Reading nanobody mutations against a plant protease inhibitor

The target is a serine protease inhibitor of the potato inhibitor I family, from a flowering plant.

Target sequence: MSTICEGKSSWPELVGARGDAAAATIERENPRVDAIVIREGSFVTADFRCDRVRVWVNSNRVVVRPPVIG

Starting nanobody, numbered sequentially along its chain: EVQLVESGGGLVQAGGSLRLSCAASGFTVGDYMTDWYRQAPGKQRVVVASINKRGGTAYSNSVKGRFTISRDNAKNTVYLQMNSLKPEDTAVYYCAAYVMDPGTGIYDIYWGQGTQVTVSS

The predicted pose of the binder on its target:
């Protein structure tokens, strides 16, 4: 519980944005994270990391859920 | 085209050290997040160390202070220096990277074949 990731940790305002634009915004607003655009339904590792934001996109590359640190 | 090749595993006595290497091809390691994972027998594959594209590093609690991840951009290689090894560190160690497909802008995770580390007591 005491491990709190530094900086902005959630981008609900980016739902509906283009994935590449969202990733750029995320990395600009929190320079400690890498924003990783991935297609919804992709298999991902079951870990939590303060330096990663997964940006889930549909087939049109539109963000479908709020990007969050993890 | 994207490939990751681990090396440097082996059998080592408890308290010893090993250095793992992950040679990358098909992408530049400094442009992407690269991780070391391990999978012990009967367990899930878990991340133990990562290095991001800005050089920031992170470690699991179980290896913090004993393992060091580093990157040599000239050799396109990521390393894991493992010190003070314990029998609990016995696992297959995998290098992984999130690499963007330039045609789609979408990342996928790529894995090496793994290198066995066995720590005897």
């Amino acid at each position: 519980m005491s491990t709190i990731c530094e900086g902005k940790s959630s981008w609900p305002e980016l739902v509906g944005a283009r994935g590449d634009a969202a990733a750029a915004t995320i990395e600009r607003e929190n320079p400690r994270v890498d924003a990783i655009v991935i297609r919804e339904g992709s298999f991902v590792t079951a870990d939590f990391r303060c330096d990663r934001v997964r940006v889930w996109v549909n087939s049109n590359r539109v963000v479908v859920r709020p990007p969050v640190i993890g | 085209e994207v490939q990751l090749v681990e090396s440097g595993g082996g059998l080592v006595q408890a308290g010893g050290s090993l250095r793992l290497s992950c040679a990358a091809s098909g992408f530049t390691v400094g442009d992407y997040m690269t991780d070391w994972y391990r999978q012990a027998p009967g367990k899930q594959r878990v991340v133990v160390a990562s290095i991001n594209k800005r050089g920031g590093t992170a470690y699991s609690n179980s290896v913090k202070g004993r393992f060091t991840i580093s990157r040599d951009n000239a050799k396109n290689t990521v390393y894991l220096q493992m010190n003070s090894l314990k029998p609990e560190d016995t696992a297959v160690y995998y290098c992984a990277a999130y690499v963007m497909d330039p045609g789609t802008g979408i990342y996928d995770i790529y894995w090496g074949q793994g290198t066995q580390v066995t720590v005897s007591s």

Nothing here is measured in a laboratory: all structures and binding effects are computed predictions.

1. The first design combines Y32F and Y107H. The binder's Y32, in CDR1, has no lasting target contact, while Y107, in CDR3, rests against target I36 and V37 and pairs backbones with V37. Is this variant predicted to bind more tightly or more loosely than the start? More tightly, and both mutations are kept. F32 stays uninvolved, H107 keeps the old contacts and adds a hydrogen bond to the V37 backbone, and binder Y37 gains one to target R49. Histidine seems to suit this strand edge, though neither mutation is tested alone.

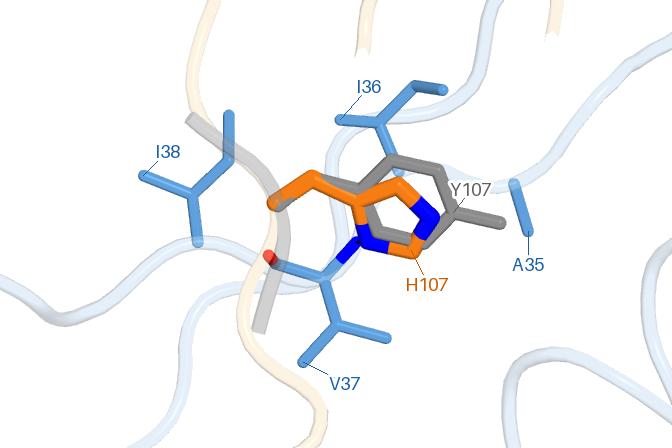
Y107H beside target A35, I36, V37 and I38, with the old side chain gray, the new one orange and target residues blue. Here and below, any dashes link polar atoms that lie close in one sampled model; a bond that most other predictions lack is treated as absent in the text.

2. S50R and A58T both lie in CDR2, where S50 hydrogen-bonds to target D51 and A58 grazes it. Can the pair be regarded as beneficial? No, it is predicted to be strongly detrimental. R50 presses against target R49, T58 makes no lasting contact, and binder Y98 loses its hydrogen bond to target R52. Crowding two positive charges together is a likely cause.

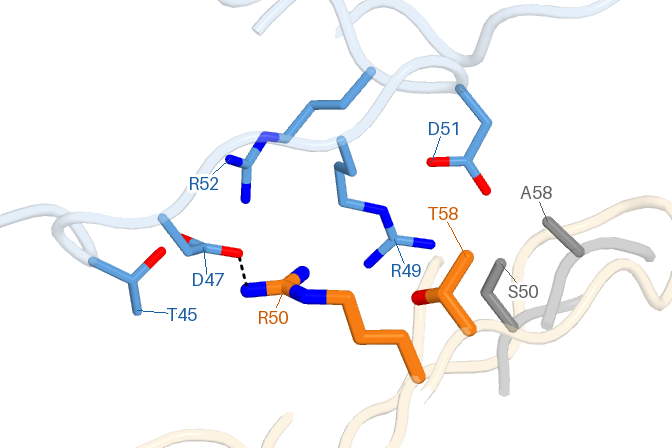
S50R and A58T with target T45, D47, R49, D51 and R52.

3. R54I replaces a CDR2 arginine that forms salt bridges with target E27 and D34 and hydrogen bonds to the backbone of P31 and V33. Could it give the binder a tighter hold? No, the modelled hold is looser. I54 finds no stable partner, probably because a short hydrocarbon side chain offers nothing to carboxylates and backbone carbonyls.

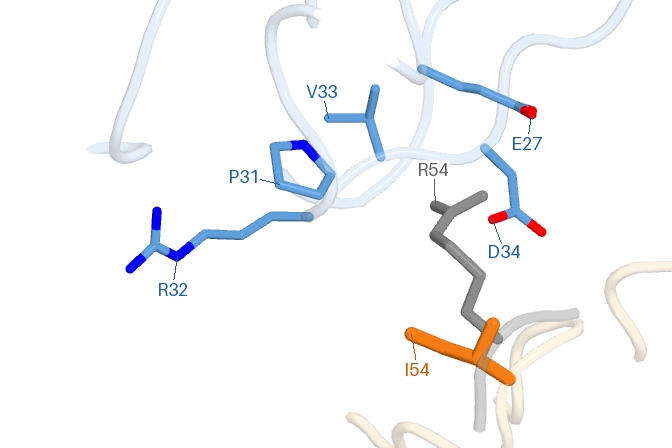
R54I with target E27 and P31 through D34.

4. M33W changes a CDR1 methionine lying against target D34 and D51, and G103V a CDR3 glycine that skims target R61. Is this design likely to gain or lose affinity? It is predicted to lose a great deal. W33 spreads onto target I36, R49 and R52, while V103 remains marginal. However, binder D35 loses its salt bridge to R49, and binder Y37 its hydrogen bonds to target D47 and R49. The added bulk may disturb this polar network.

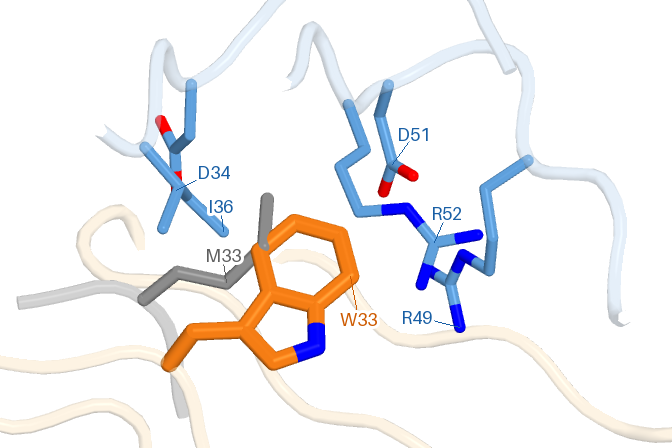
M33W with target D34, I36, R49, D51 and R52.

5. K53V comes with Y98D. In CDR2, K53 forms a salt bridge with target E27 and a backbone hydrogen bond to D34; in CDR3, Y98 leans on target I36 and hydrogen-bonds to R52. Relative to the best design so far, is predicted binding tighter or looser? Much looser. V53 and D98 still touch D34 and I36 respectively, but those polar links disappear, as do binder Y37's bonds to target D47 and R49. Both replacements appear to lack the reach and chemistry of the originals.

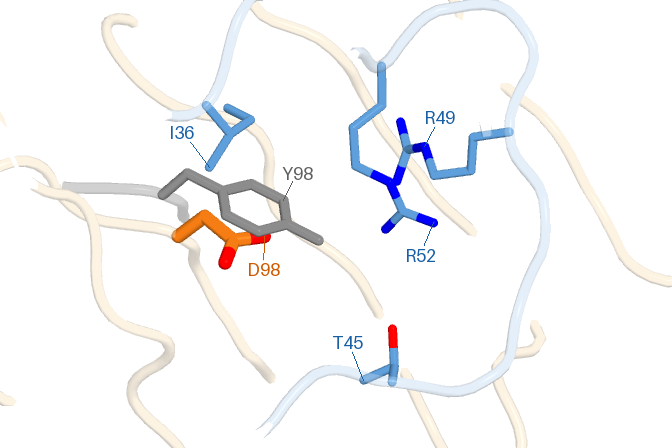
Y98D with target I36, T45, R49 and R52.

6. S50G and R54E alter the serine bonded to target D51 and the arginine paired with target E27 and D34. Do they benefit engagement of the target? No, they are computed to be detrimental. G50 only brushes target R49, and E54 puts a negative charge near D34. The missing hydroxyl and the reversed charge could both contribute.

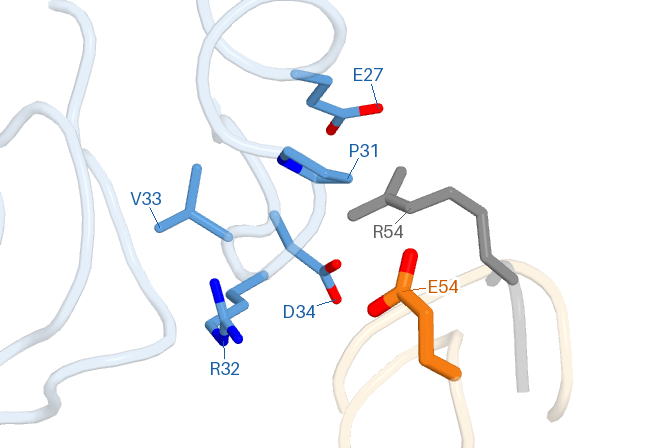
R54E with target E27 and P31 through D34.

7. H107D changes the histidine that lies against target I36 and V37 and bonds to the V37 backbone. Could aspartate tighten the hold? No, the predicted hold is far looser. D107 keeps the hydrogen bonds but stops packing against V37, and binder K53 loses its backbone bond to target D34. Since tyrosine and histidine both cover I36 and V37, a ring probably suits this hydrophobic spot better than a small charged group.

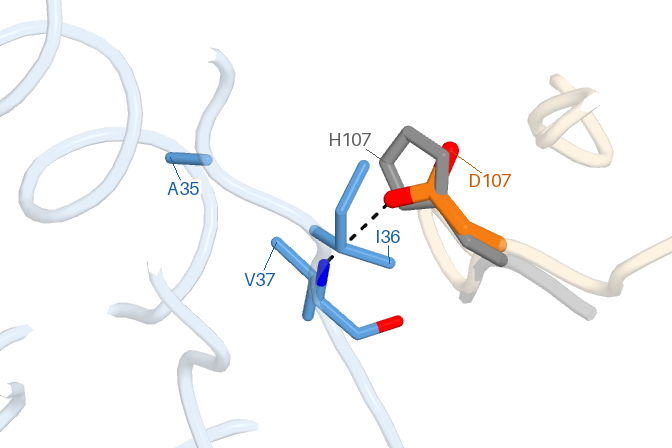
H107D with target A35, I36 and V37.

8. D35L and S50V replace the CDR1 aspartate paired with target R49 and the serine bonded to target D51. Should we expect affinity to rise or fall? It is predicted to fall sharply. No reliable bound arrangement emerges, so the new contacts cannot be read. Plausibly, hydrophobic side chains leave these target charges without polar partners.

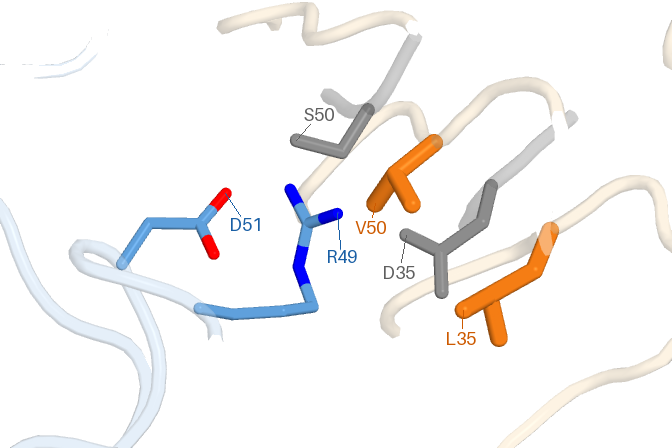
S50V and D35L with target R49 and D51.

9. S50Y and Y98V change the serine at target D51 and the tyrosine that meets target I36 and R52. Is this a tighter or a looser binder than the best design so far? Looser, by prediction. Y50 lies against target R49 and V98 still touches I36, but neither keeps its predecessor's hydrogen bond. New links from binder N52 to D51 and binder K53 to target D34 apparently fail to compensate, especially as binder Y37 also loses its bonds.

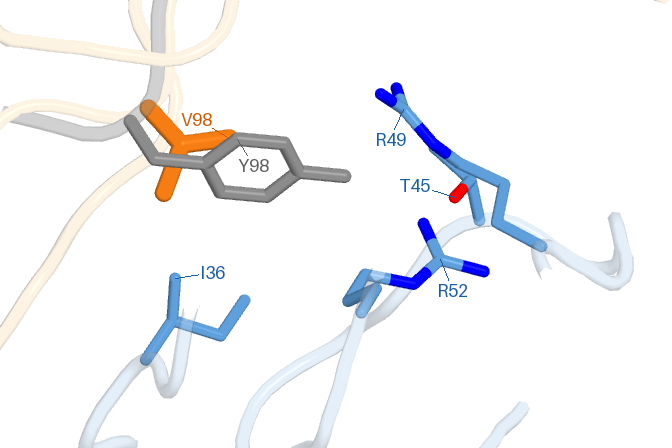
Y98V with target I36, T45, R49 and R52.

10. M33T and Y98I put branched side chains in place of the methionine against target D34 and D51 and the tyrosine against target I36 and R52. Is that beneficial? No, it is modelled as highly detrimental. T33 hardly reaches target D34 and R49, while I98 keeps I36 but cannot hydrogen-bond to R52. The shorter residues probably leave this part of the interface underfilled.

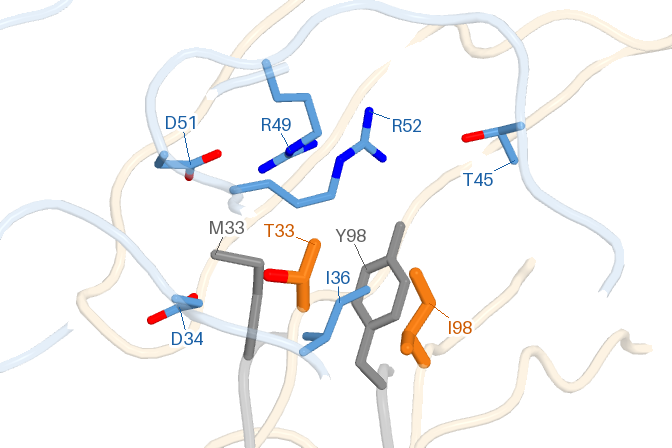
Y98I and M33T with target D34, I36, T45, R49, D51 and R52.

11. M33W now accompanies N52S. M33 contacts target D34 and D51, while N52, in CDR2, sits at the fringe of target P31, R32 and D34. Could this pairing strengthen the grip? No, the computed grip is much weaker. S52 makes only glancing contact. W33 again touches a broad patch, and again binder D35 and Y37 lose their polar links to target R49. Touching more of the target seems a poor trade for those bonds.

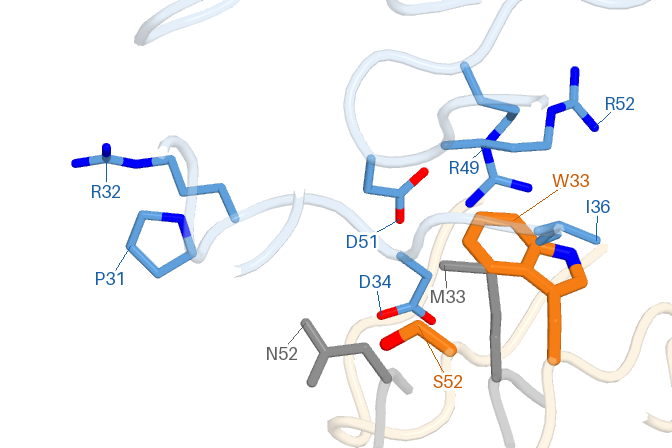
M33W and N52S with target P31, R32, D34, I36, R49, D51 and R52.

12. M33V and D35G change two CDR1 residues, the first lying against target D34 and D51, the second paired with target R49. Is a gain or a loss of affinity more likely? A large loss is predicted. The model cannot place this binder with confidence, so any explanation is tentative, but shrinking both residues would remove packing and a charge partner together.

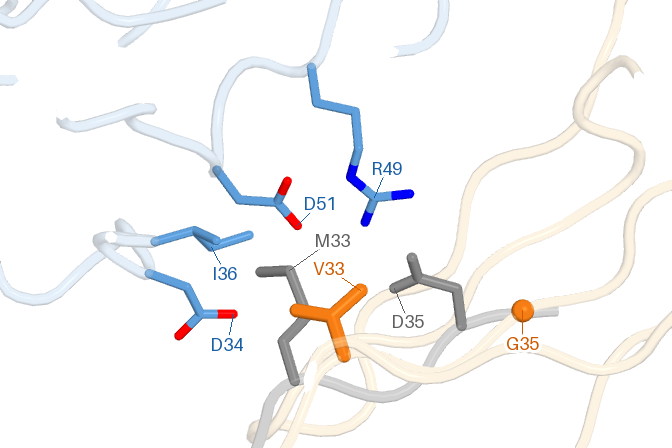
M33V and D35G with target D34, I36, R49 and D51.

13. D35S and A58L replace the aspartate that forms a salt bridge with target R49 and the alanine that just reaches target D51. Against the best design so far, is modelled binding tighter or looser? Tighter, and both mutations carry forward. S35 holds R49 through a hydrogen bond, L58 settles against D51, and binder R54 gains contact with target P31. This suggests that a neutral polar partner can serve R49 while leucine fills spare room, although their contributions cannot be separated.

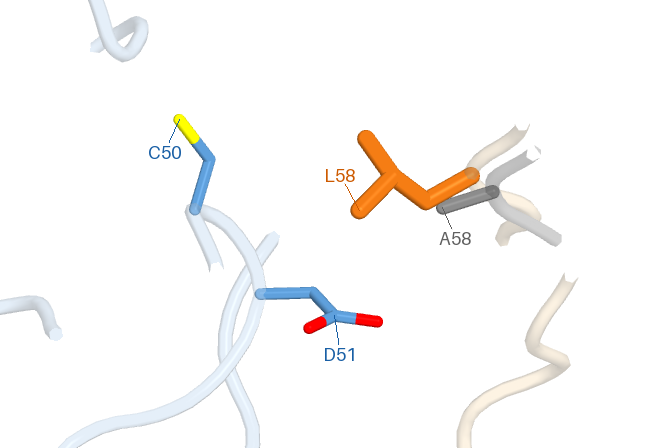
A58L with target C50 and D51.

14. M33W is next paired with S35D. In the best design so far, M33 contacts target D34, I36, R49, D51 and R52, and S35 hydrogen-bonds to R49. Can this combination be considered beneficial? No, it is predicted to be very harmful. W33 reaches the same residues as methionine and D35 regains its salt bridge, yet binder Y37 loses its bonds to target D47 and R49. That loss accompanies all three tryptophan designs, suggesting the large ring disrupts its surroundings, though it is never tested alone.

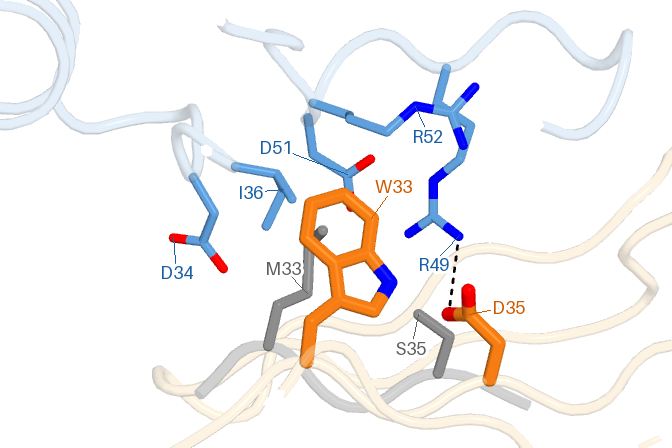
M33W and S35D with target D34, I36, R49, D51 and R52.

15. F32Y and M33F alter CDR1 neighbours: F32 lightly touches target D34, and M33 spans target D34, I36, R49, D51 and R52. Might they give a firmer hold? No, a far looser one is expected. Y32 has no persistent contact, and F33 loses I36 and D51. A rigid ring may follow this surface less well than flexible methionine, although the change at 32 could share the cost.

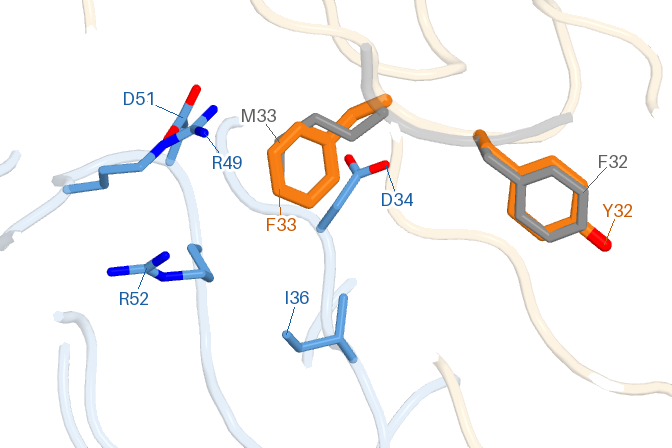
M33F and F32Y with target D34, I36, R49, D51 and R52.

16. L58D replaces the leucine against target D51, and G105A a CDR3 glycine that skirts target V37 and R61. Does the design stand to gain or lose affinity? It is predicted to lose affinity. A105 only grazes V37, while D58 brings its negative charge close to D51. Trading packing for repulsion is the likelier explanation.

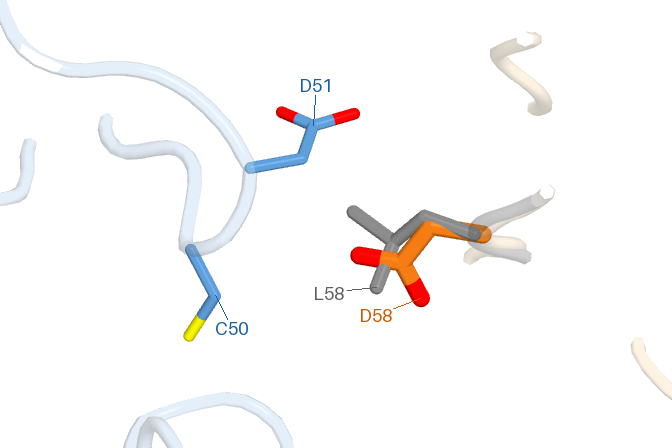
L58D with target C50 and D51.

17. S50Q and N52V change a serine that now hydrogen-bonds to both target R49 and D51, and an asparagine in light contact with target P31, R32 and D34. Is the result tighter or looser than the best design so far? Much looser in the prediction, with no dependable bound structure to inspect. Glutamine may be too long for the serine's niche, but valine's part is unknown.

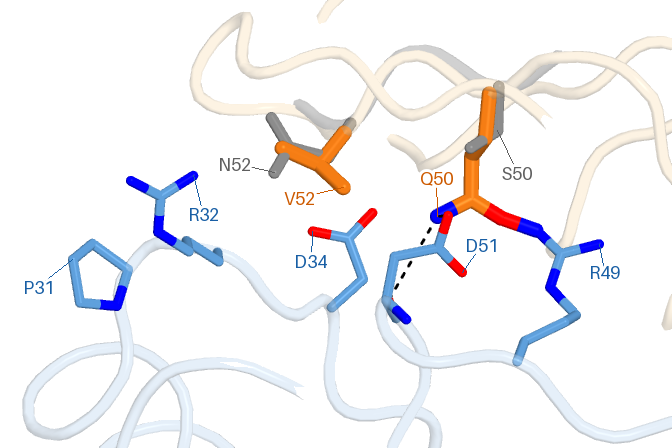
S50Q and N52V with target P31, R32, D34, R49 and D51.

18. M33R and N52S replace the methionine lying among target D34, I36, R49, D51 and R52, and the asparagine bordering target P31, R32 and D34. Do they help engagement? No, they are computed to hurt it severely. The binder's placement is too uncertain to assign contacts. Although the target's aspartates could attract R33, the arginines beside them may repel it.

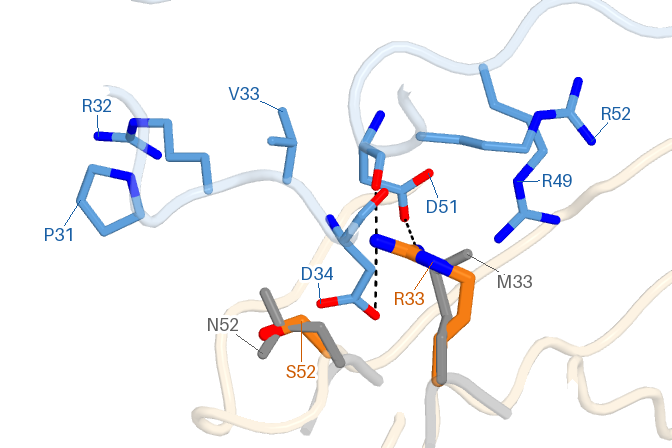
M33R and N52S with target P31 through D34, R49, D51 and R52.

19. N52I alone changes the asparagine that brushes target P31, R32 and D34. Could it give the binder a tighter hold? Yes, the predicted hold is tighter, and the mutation is kept. I52 nestles against target R32, V33, D34 and D51. It probably fills space that asparagine leaves open, since even charged residues offer carbon atoms for a hydrophobic side chain to rest on.

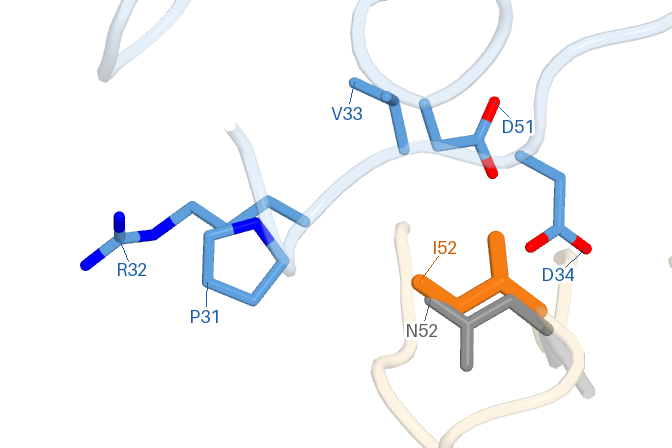
N52I with target P31, R32, V33, D34 and D51.

The best design overall is design 19, carrying Y32F, D35S, N52I, A58L and Y107H. It is predicted to bind far better than the start, and its interface is modelled with confidence.

Final sequence: EVQLVESGGGLVQAGGSLRLSCAASGFTVGDFMTSWYRQAPGKQRVVVASIIKRGGTLYSNSVKGRFTISRDNAKNTVYLQMNSLKPEDTAVYYCAAYVMDPGTGIHDIYWGQGTQVTVSS

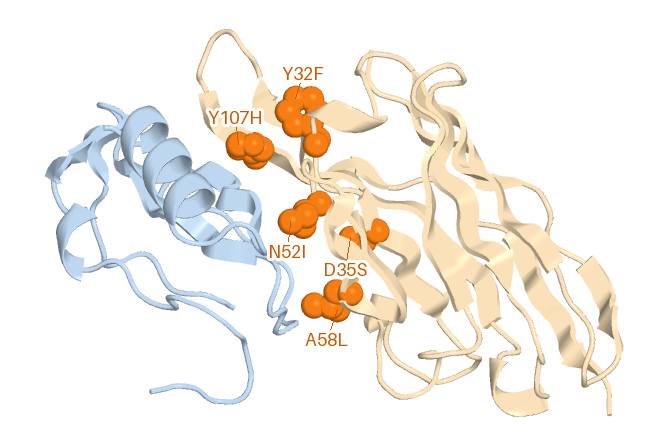
The whole final complex, with the target pale blue, the binder pale orange and side chains that differ from the start as orange spheres.

Around target D47, R49 and D51, the predictions favor hydrogen-bonding partners: small serines at binder positions 35 and 50, and the framework tyrosine at 37. Beside them, they favor flexible methionine at 33 and aliphatic packing from I52 and L58, with binder V47 against target R49. In CDR2, they favor the long, positive K53 and R54 near target E27 and D34; in the final model K53 supplies the salt bridge, while R54 bonds to the E27 backbone and rests on target P31. In CDR3, they favor rings that can also hydrogen-bond, with Y98 meeting target I36 and R52 and H107 lying along target I36 and V37.

The predictions disfavor like charges at close range, such as arginine at binder position 50 or acids at 54 and 58, as well as isoleucine at 54 and aspartate at 107. Every design that replaces M33, S50 or Y98 is also predicted to bind less well, although each of those designs carries a second mutation. Overall, the predictions favor added packing where the binder only grazes the target, provided the hydrogen bonds around target R49 survive.